A valine on a strand of the growth inhibitor PemK, from Streptosporangiales, offers a binder two things at once: a nonpolar side chain to pack against and a backbone available for hydrogen bonding. Here a nanobody is designed against the surface around it. Every structure described, and every gain, loss or lack of change, is computed rather than measured.

The target sequence is: MSDHRFGEVWTVQLGDRQEDRLIVSGDFYHTLYGDNVLTAHVAPADMARSLTAFVVDVGDGQAAMVDRISTVAVTRLKSKVGNLPEAQLSDVRSMIGTIFGLTG

The starting nanobody is: EVQLVESGGGLVQPGGSLRLSCTTSTSLSSLRAMGWYRQAPGKQRELVASIFRLGGTDYADSMKGRFTISRDNARNTVFLEMNNLTTEDTAVYYCNAFSLSSSGYTEHYWGQGTQVTVSS

Modelled complex:
Amino acid sequence: MSDHRFGEVWTVQLGDRQEDRLIVSGDFYHTLYGDNVLTAHVAPADMARSLTAFVVDVGDGQAAMVDRISTVAVTRLKSKVGNLPEAQLSDVRSMIGTIFGLTG
Amino acid sequence: EVQLVESGGGLVQPGGSLRLSCTTSTSLSSLRAMGWYRQAPGKQRELVASIFRLGGTDYADSMKGRFTISRDNARNTVFLEMNNLTTEDTAVYYCNAFSLSSSGYTEHYWGQGTQVTVSS
Repeated sequence: MSDHRFGEVWTVQLGDRQEDRLIVSGDFYHTLYGDNVLTAHVAPADMARSLTAFVVDVGDGQAAMVDRISTVAVTRLKSKVGNLPEAQLSDVRSMIGTIFGLTG
Repeated sequence: EVQLVESGGGLVQPGGSLRLSCTTSTSLSSLRAMGWYRQAPGKQRELVASIFRLGGTDYADSMKGRFTISRDNARNTVFLEMNNLTTEDTAVYYCNAFSLSSSGYTEHYWGQGTQVTVSS
């Protein structure tokens, strides 16, 4: 049973450092490819906004940069630390569509 | 080690409300998540609600709309507001904290529980 879903924020363990990441891969993808997730990088909100327009606030002054995507092994997902409300999930889906040219 | 102290349990009539509190011995910002679980006699302990370090929350489906988890970071305290209580909500309620060490070890910490009794 998968514990992780699209739109959740997780702390990941990368060697001896930890980072927060927003899961941007869909739940069907997780069913098919259960070993990995695609994640957006998280940074302080002011820094994130200085780097890209594709930004979603994730709480505690942090934001996800939806165009800064990396693959993470599921085994490195250590702790759920947040989830996005539905309005922000809709924003993330729209951003993904724009970033990958899927709309329109 | 994280110490958790619950308070606010008691006897209440059906349809009533209670507010549970859980105070931690450490900063809430150092924990990944906190939550409330409950255990009724003869039943398994079940998740009631979680609140995450970044502020998101999850609720068990059966608590939807009646219970609210919240926190006060300045006081290292997490709350559970329980409304429209029924006799089926009678249980010991446990505070839980979830931590992640710098080396990646996870740990759950538990309070001793507070009794909630809903009875006419």

Numbering runs sequentially along each chain and follows no antibody scheme. The valine is target Val81, contacted by the binder's Arg32 in CDR1 and by Phe52 and Leu54 in CDR2. Binder Arg53 and Asp58 form salt bridges with target Asp20 and Lys80, respectively, while CDR3 lies against target Thr11, Gln13, Gln18, Lys78 and Ser79. Each candidate carries replacements in the binder and is compared with the parent sequence, meaning the best design so far.

Leu100Phe + Gly104Ala is predicted to be damaging. In CDR3, Leu100 rests against target Thr11, Gln18 and Lys78, while Gly104 only grazes the surface. Both replacements add bulk, and the candidate has no reliable binding pose. Crowding is plausible, but either change could be responsible.

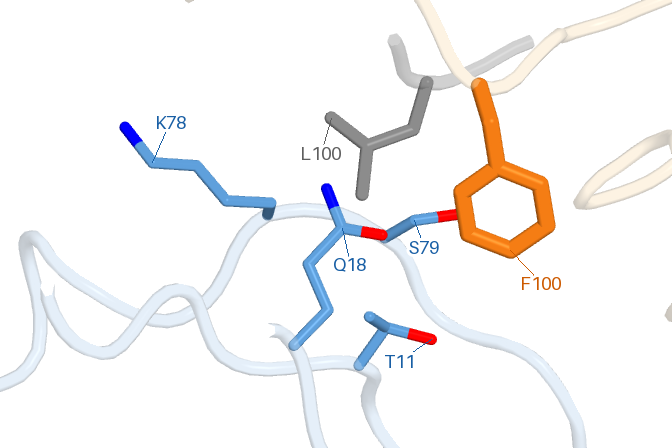
Leu100Phe is overlaid on the parent pose near target Thr11, Gln18, Lys78 and Ser79, with the old side chain gray, the new one orange and target residues blue. In every panel, a dashed line is a polar contact in that particular model; some don't hold up in repeat predictions, and the text doesn't count them.

Ser103Gln is predicted to be tolerated, with no clear gain, and the parent sequence stays. Serine and glutamine alike merely brush target Gln13, which may explain why the extra length matters little at this CDR3 position. Elsewhere, binder Arg53 picks up a contact with target Val81.

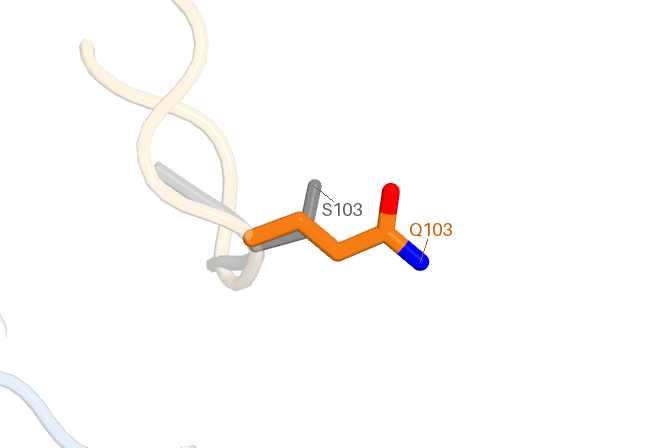
Ser103Gln is shown with no target residue near enough to draw.

Leu54Gly + Tyr105Ser scores below the parent sequence. Leu54 lies against target Val9 and Val81 and shares a backbone hydrogen bond with the latter, whereas Tyr105 in CDR3 makes no lasting contact. The candidate's placement is uncertain. Lost nonpolar packing is a likely cost, although Tyr105 might also support its own loop.

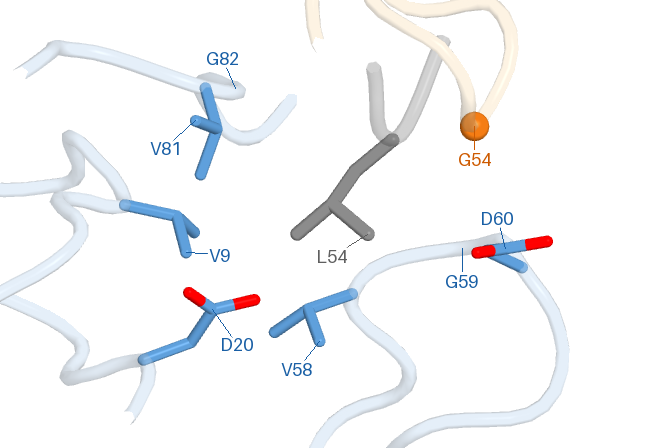
Leu54Gly appears with target residues including Val9, Val58 and Val81.

Phe52Glu + Phe98Thr is expected to hurt. Phe52 covers target Lys80, Val81 and Gly82, and Phe98 in CDR3 touches target Ser79. With both rings exchanged for smaller polar groups, no dependable pose emerges. Any attraction between glutamate and Lys80 apparently fails to compensate.

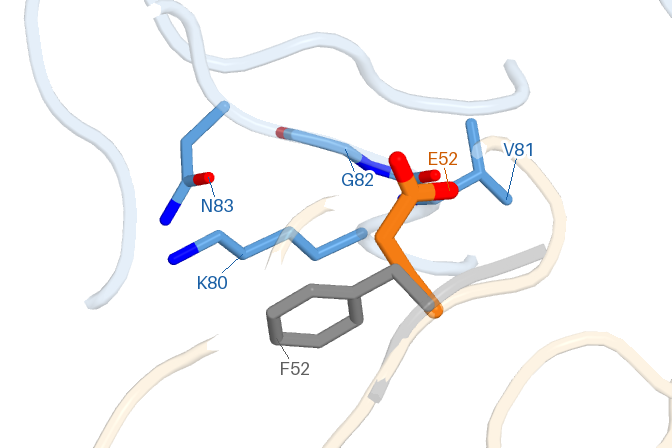
Phe52Glu is overlaid on the parent pose beside target Lys80 through Asn83.

Leu100Tyr + Gly104Ser is expected to reduce affinity. Again a ring replaces the leucine lying against target Thr11, Gln18 and Lys78, and the glycine acquires a side chain. The added hydroxyls might seem suited to these polar neighbors, but the model is too uncertain to show any new bonds.

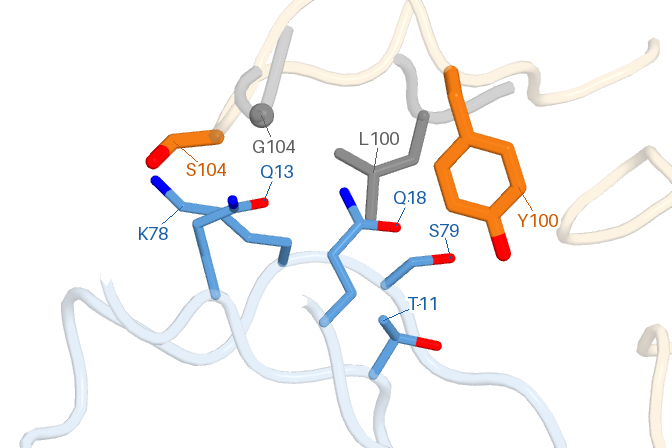
Leu100Tyr + Gly104Ser is overlaid on the parent pose near target Thr11, Gln13, Gln18 and Lys78.

Phe52Met + Ser101Thr scores below the parent sequence. Methionine stays nonpolar but lacks the flat face that phenylalanine presents to the target strand. Ser101 in CDR3 makes a backbone hydrogen bond to target Gln18, which a branched threonine could disturb. Without a trustworthy pose, both explanations remain guesses.

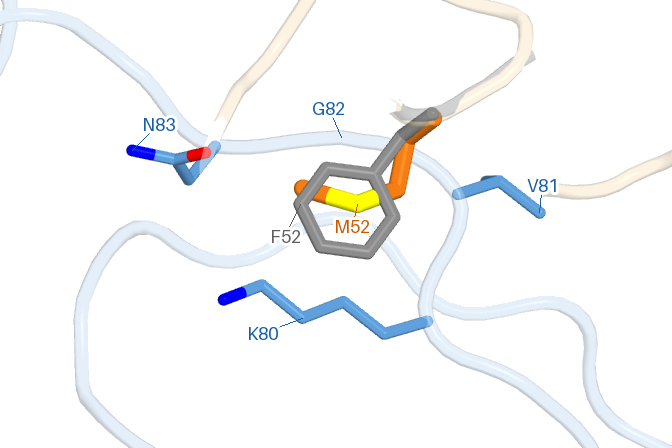
Phe52Met is shown beside target Lys80, Val81, Gly82 and Asn83.

Phe52Met + Leu54Val is predicted to be damaging. Both original side chains lean on target Val81, and the candidate cannot be placed with confidence. Losing the ring while shortening the leucine probably leaves this nonpolar patch less well covered.

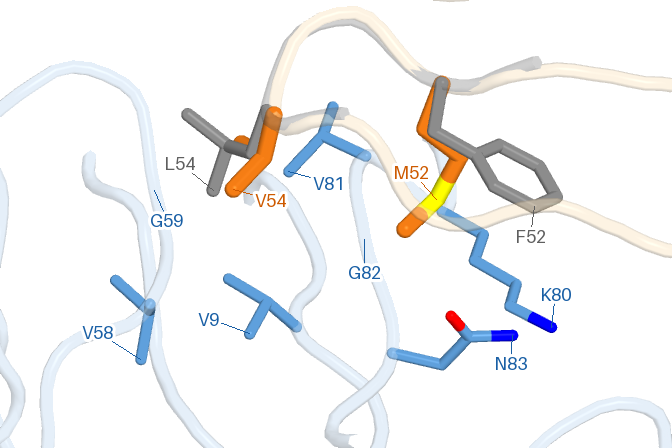
Phe52Met + Leu54Val is overlaid on the parent pose near target Val9, Val58, Lys80 and Val81.

Phe52Leu + Arg53Val is expected to hurt. Besides removing the ring that lies along target Lys80 to Gly82, it removes the positive charge paired with target Asp20. The new contacts are unresolved, but valine cannot form that salt bridge in any pose.

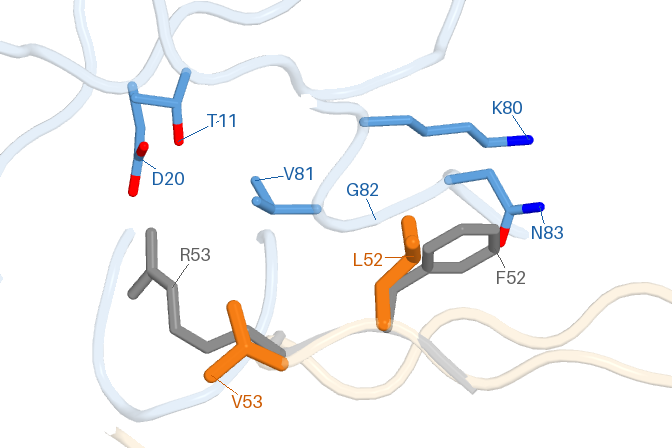
Phe52Leu + Arg53Val is overlaid on the parent pose near target Thr11, Asp20, Lys80 and Val81.

With Gly104Tyr, the candidate scores below the parent sequence. Glycine only skims target Gln13, Gln18 and Lys78, yet replacing it alone leaves no convincing pose. The loop may need the small size of glycine, or the backbone angles that it adopts more easily than other residues.

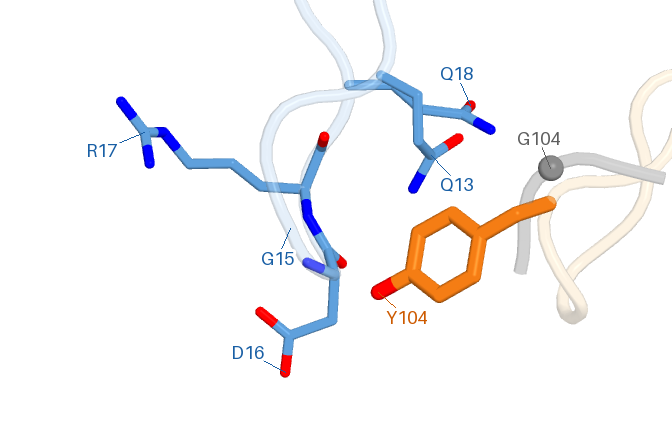
Gly104Tyr is overlaid on the parent pose near target Gln13, Asp16, Arg17 and Gln18.

Arg32Gln + Ser103Gln is predicted to be advantageous and becomes the parent sequence. Arg32 hydrogen-bonds to target Gln18; the shorter, neutral Gln32 bonds to Thr11 instead and still rests on Ser79 and Val81. Binder Arg53 gains a hydrogen bond to target Thr11, along with packing and a backbone hydrogen bond to Val81. Gln103 still scarcely reaches target Gln13 and is neutral alone, which points to Arg32Gln. Removing a long, positive side chain may let Arg53 settle closer to the target.

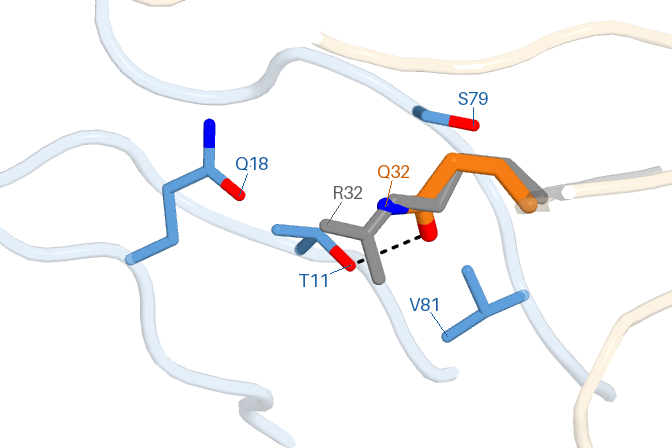
Arg32Gln is shown with target Thr11, Gln18, Ser79 and Val81.

Asp58Trp + Leu100Val is expected to reduce affinity sharply. Asp58 in CDR2 pairs with target Lys80 and hydrogen-bonds to Asn83, a role for which bulky, uncharged tryptophan is poorly equipped. Valine also has less reach than Leu100, whose target contacts in this parent include Ser79. No reliable pose remains, and the two effects cannot be separated.

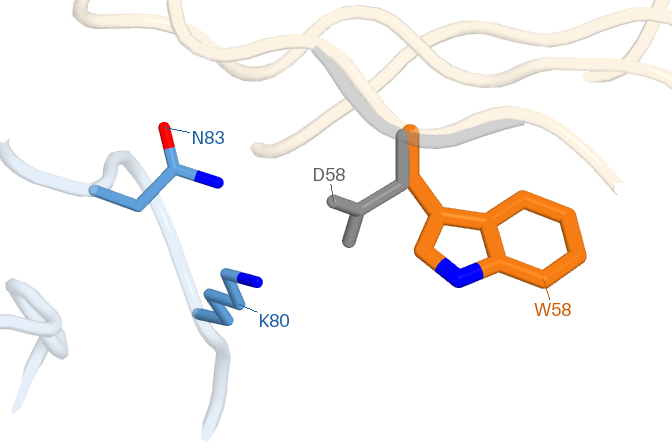
Asp58Trp is overlaid on the parent pose beside target Lys80 and Asn83.

Leu54Gln + Ser101Asp scores far below the parent sequence. It puts a polar amide where leucine meets target Val9 and Val81, and a negative charge at the backbone hydrogen bond to target Gln18. Shielding either group from water could be costly, although the candidate's own contacts are uncertain.

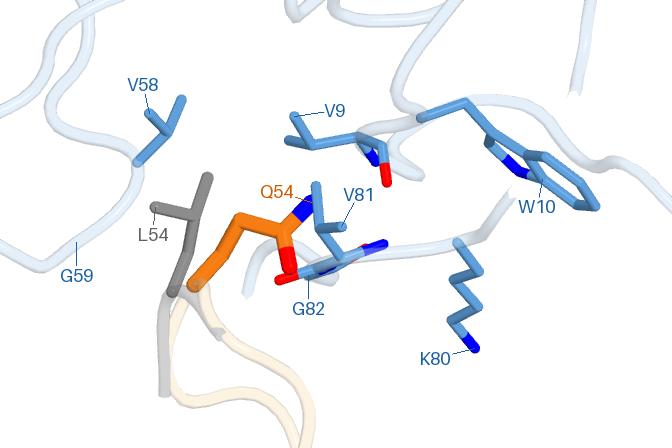
Leu54Gln is overlaid on the parent pose near target Val9, Val58 and Val81.

Arg53Tyr is predicted to be severely damaging. In this parent, Arg53 links target Thr11, Asp20 and Val81, and with tyrosine the binder finds no well-defined placement. A rigid, neutral ring presumably cannot match a flexible chain that both packs and delivers a positive charge. As a single replacement, it ties the loss directly to this position.

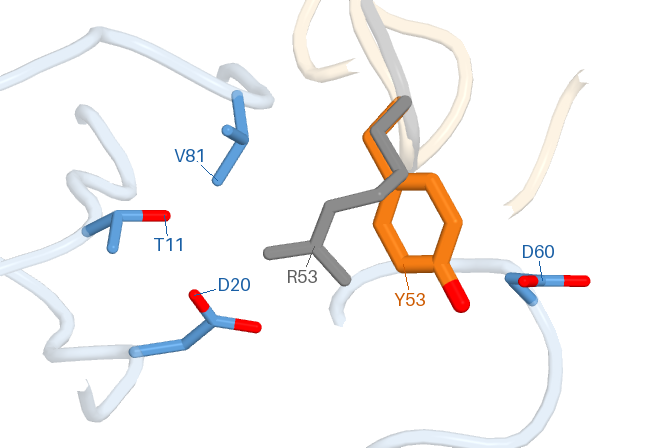
Arg53Tyr is overlaid on the parent pose near target Thr11, Asp20, Asp60 and Val81.

Thr57Asp is expected to help greatly and is carried forward. In this parent, the CDR2 threonine only grazes target Asn83, and aspartate does the same. Elsewhere, binder Gln32 gains a hydrogen bond to target Ser79, while binder Leu100 loses its contact with that serine. These small shifts do not explain so large a gain.

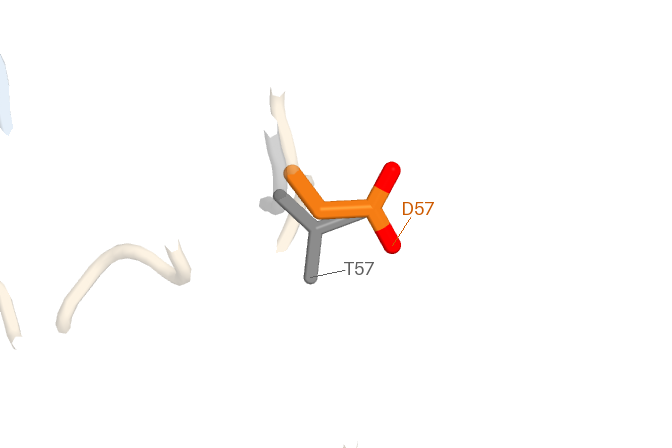
Thr57Asp is shown with no target residue close enough to include.

Leu54Met + Gly104Ser scores far below the new parent sequence. Leu54 now sits against target Val9, Val58 and Val81, while Gly104 remains at the fringe of the interface. The candidate's pose is unreliable. Unbranched methionine may fit the valines less well, serine may strain CDR3, or both may contribute.

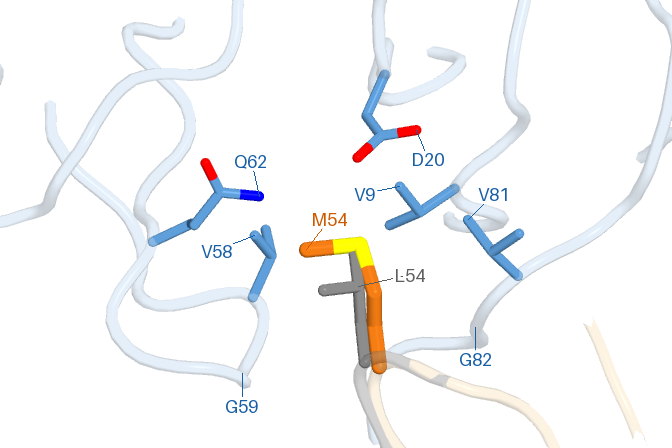
Leu54Met appears with target residues including Val9, Val58 and Val81.

Ser102Phe + Gly104Ser is expected to hurt badly. Ser102 makes a backbone hydrogen bond to target Gln13, which Gly104 lightly touches. Phenylalanine could keep such a bond in principle, but enlarging both residues may reshape the loop. There is no dependable pose to confirm this.

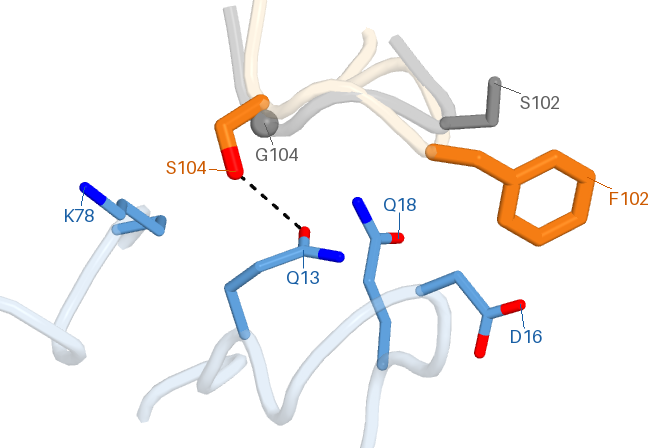
Ser102Phe + Gly104Ser is shown with target Gln13, Asp16, Gln18 and Lys78.

Phe52Tyr + Phe98Asp is expected to enhance affinity, and both replacements enter the parent sequence. Tyr52 keeps an aromatic ring against target Lys80, Val81 and Gly82, something the glutamate, methionine and leucine tried earlier cannot offer. Asp98 gives up the phenylalanine's contact with target Ser79 and has no steady partner. The ring at 98 thus seems dispensable here, but the contacts do not reveal which replacement brings the gain.

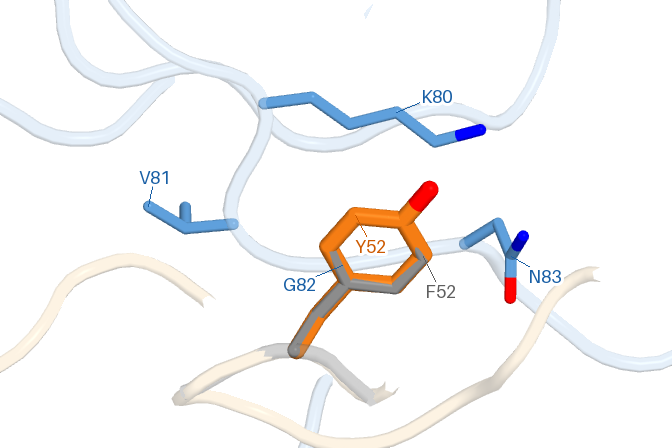
Phe52Tyr is shown alongside target Lys80 through Asn83.

Leu54Ile + Asp57Gly is predicted to be tolerated, scoring about level with the parent sequence, which is retained. Ile54 trades contact with target Val9 for Gly59, keeps Val58 and Val81, and adds a backbone hydrogen bond with Asp60 to the one with Val81. Gly57 makes a backbone hydrogen bond to target Asn83, which binder Tyr52 now also touches. These new contacts may offset whatever is lost with Asp57.

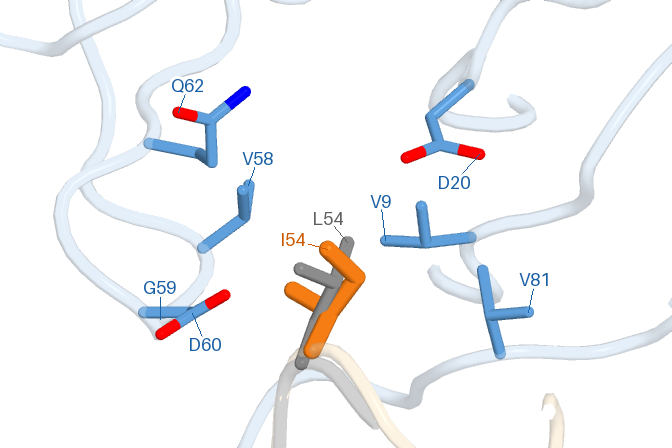
Leu54Ile appears with target residues including Val9, Val58, Gly59, Asp60 and Val81.

Gly104His is predicted to be highly damaging. In this parent, Gly104 makes a backbone hydrogen bond to target Gln13. Histidine both bonds to and presses against that glutamine, but binder Ser102 loses its own backbone bond to it. The new side chain seems to win its contacts at the expense of the loop's overall fit.

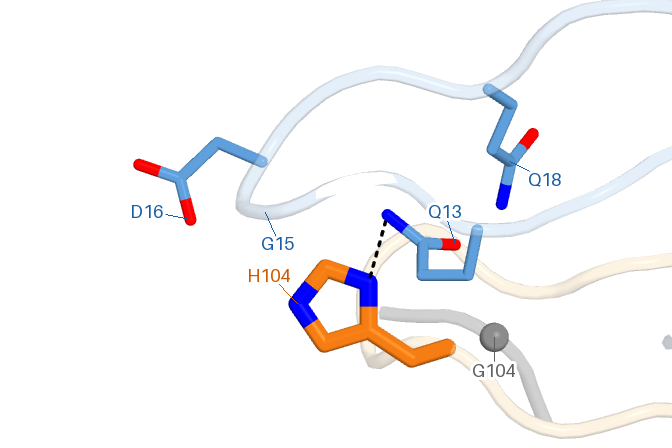
Gly104His is shown with target Gln13, Gly15, Asp16 and Gln18.

The best design overall carries Arg32Gln + Phe52Tyr + Thr57Asp + Phe98Asp + Ser103Gln. It scores far above the starting nanobody, and its interface is predicted with confidence.

Its sequence is: EVQLVESGGGLVQPGGSLRLSCTTSTSLSSLQAMGWYRQAPGKQRELVASIYRLGGDDYADSMKGRFTISRDNARNTVFLEMNNLTTEDTAVYYCNADSLSSQGYTEHYWGQGTQVTVSS

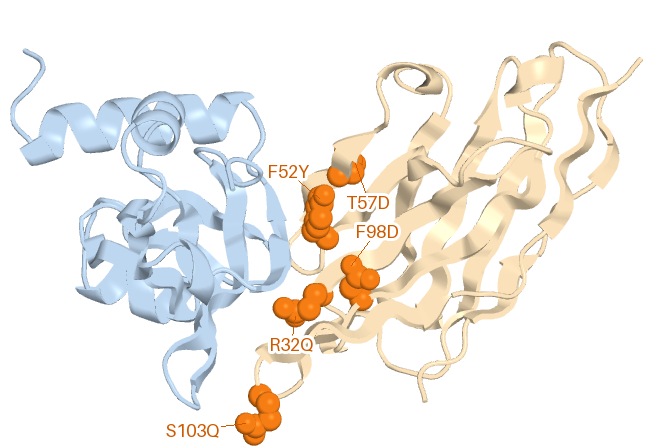
The final complex shows the target in pale blue and the binder in pale orange, with side chains that differ from the start as orange spheres.

The predictions favor a binder whose CDR2 gathers around target Val81. That means an aromatic ring at binder position 52, arginine at 53 to reach target Asp20 and Thr11, and leucine at 54 against the target's valines, with isoleucine tolerated in the company of Gly57. Binder Asp58 complements target Lys80 and Asn83, and glutamine is preferred to arginine at binder position 32. Aspartate is strongly favored over threonine at 57, for reasons the contacts leave open.

In CDR3, the favored designs keep Leu100 for packing, and Ser101, Ser102 and Gly104 for backbone hydrogen bonds to target Gln18 and Gln13. The clearest things to avoid are tyrosine in place of Arg53 and a bulky side chain at 104, each damaging alone. On the weaker evidence of paired replacements, the predictions also discourage losing the ring at 52, shrinking 54 or making it polar or unbranched, removing the charge at 58, and changing the size of Leu100.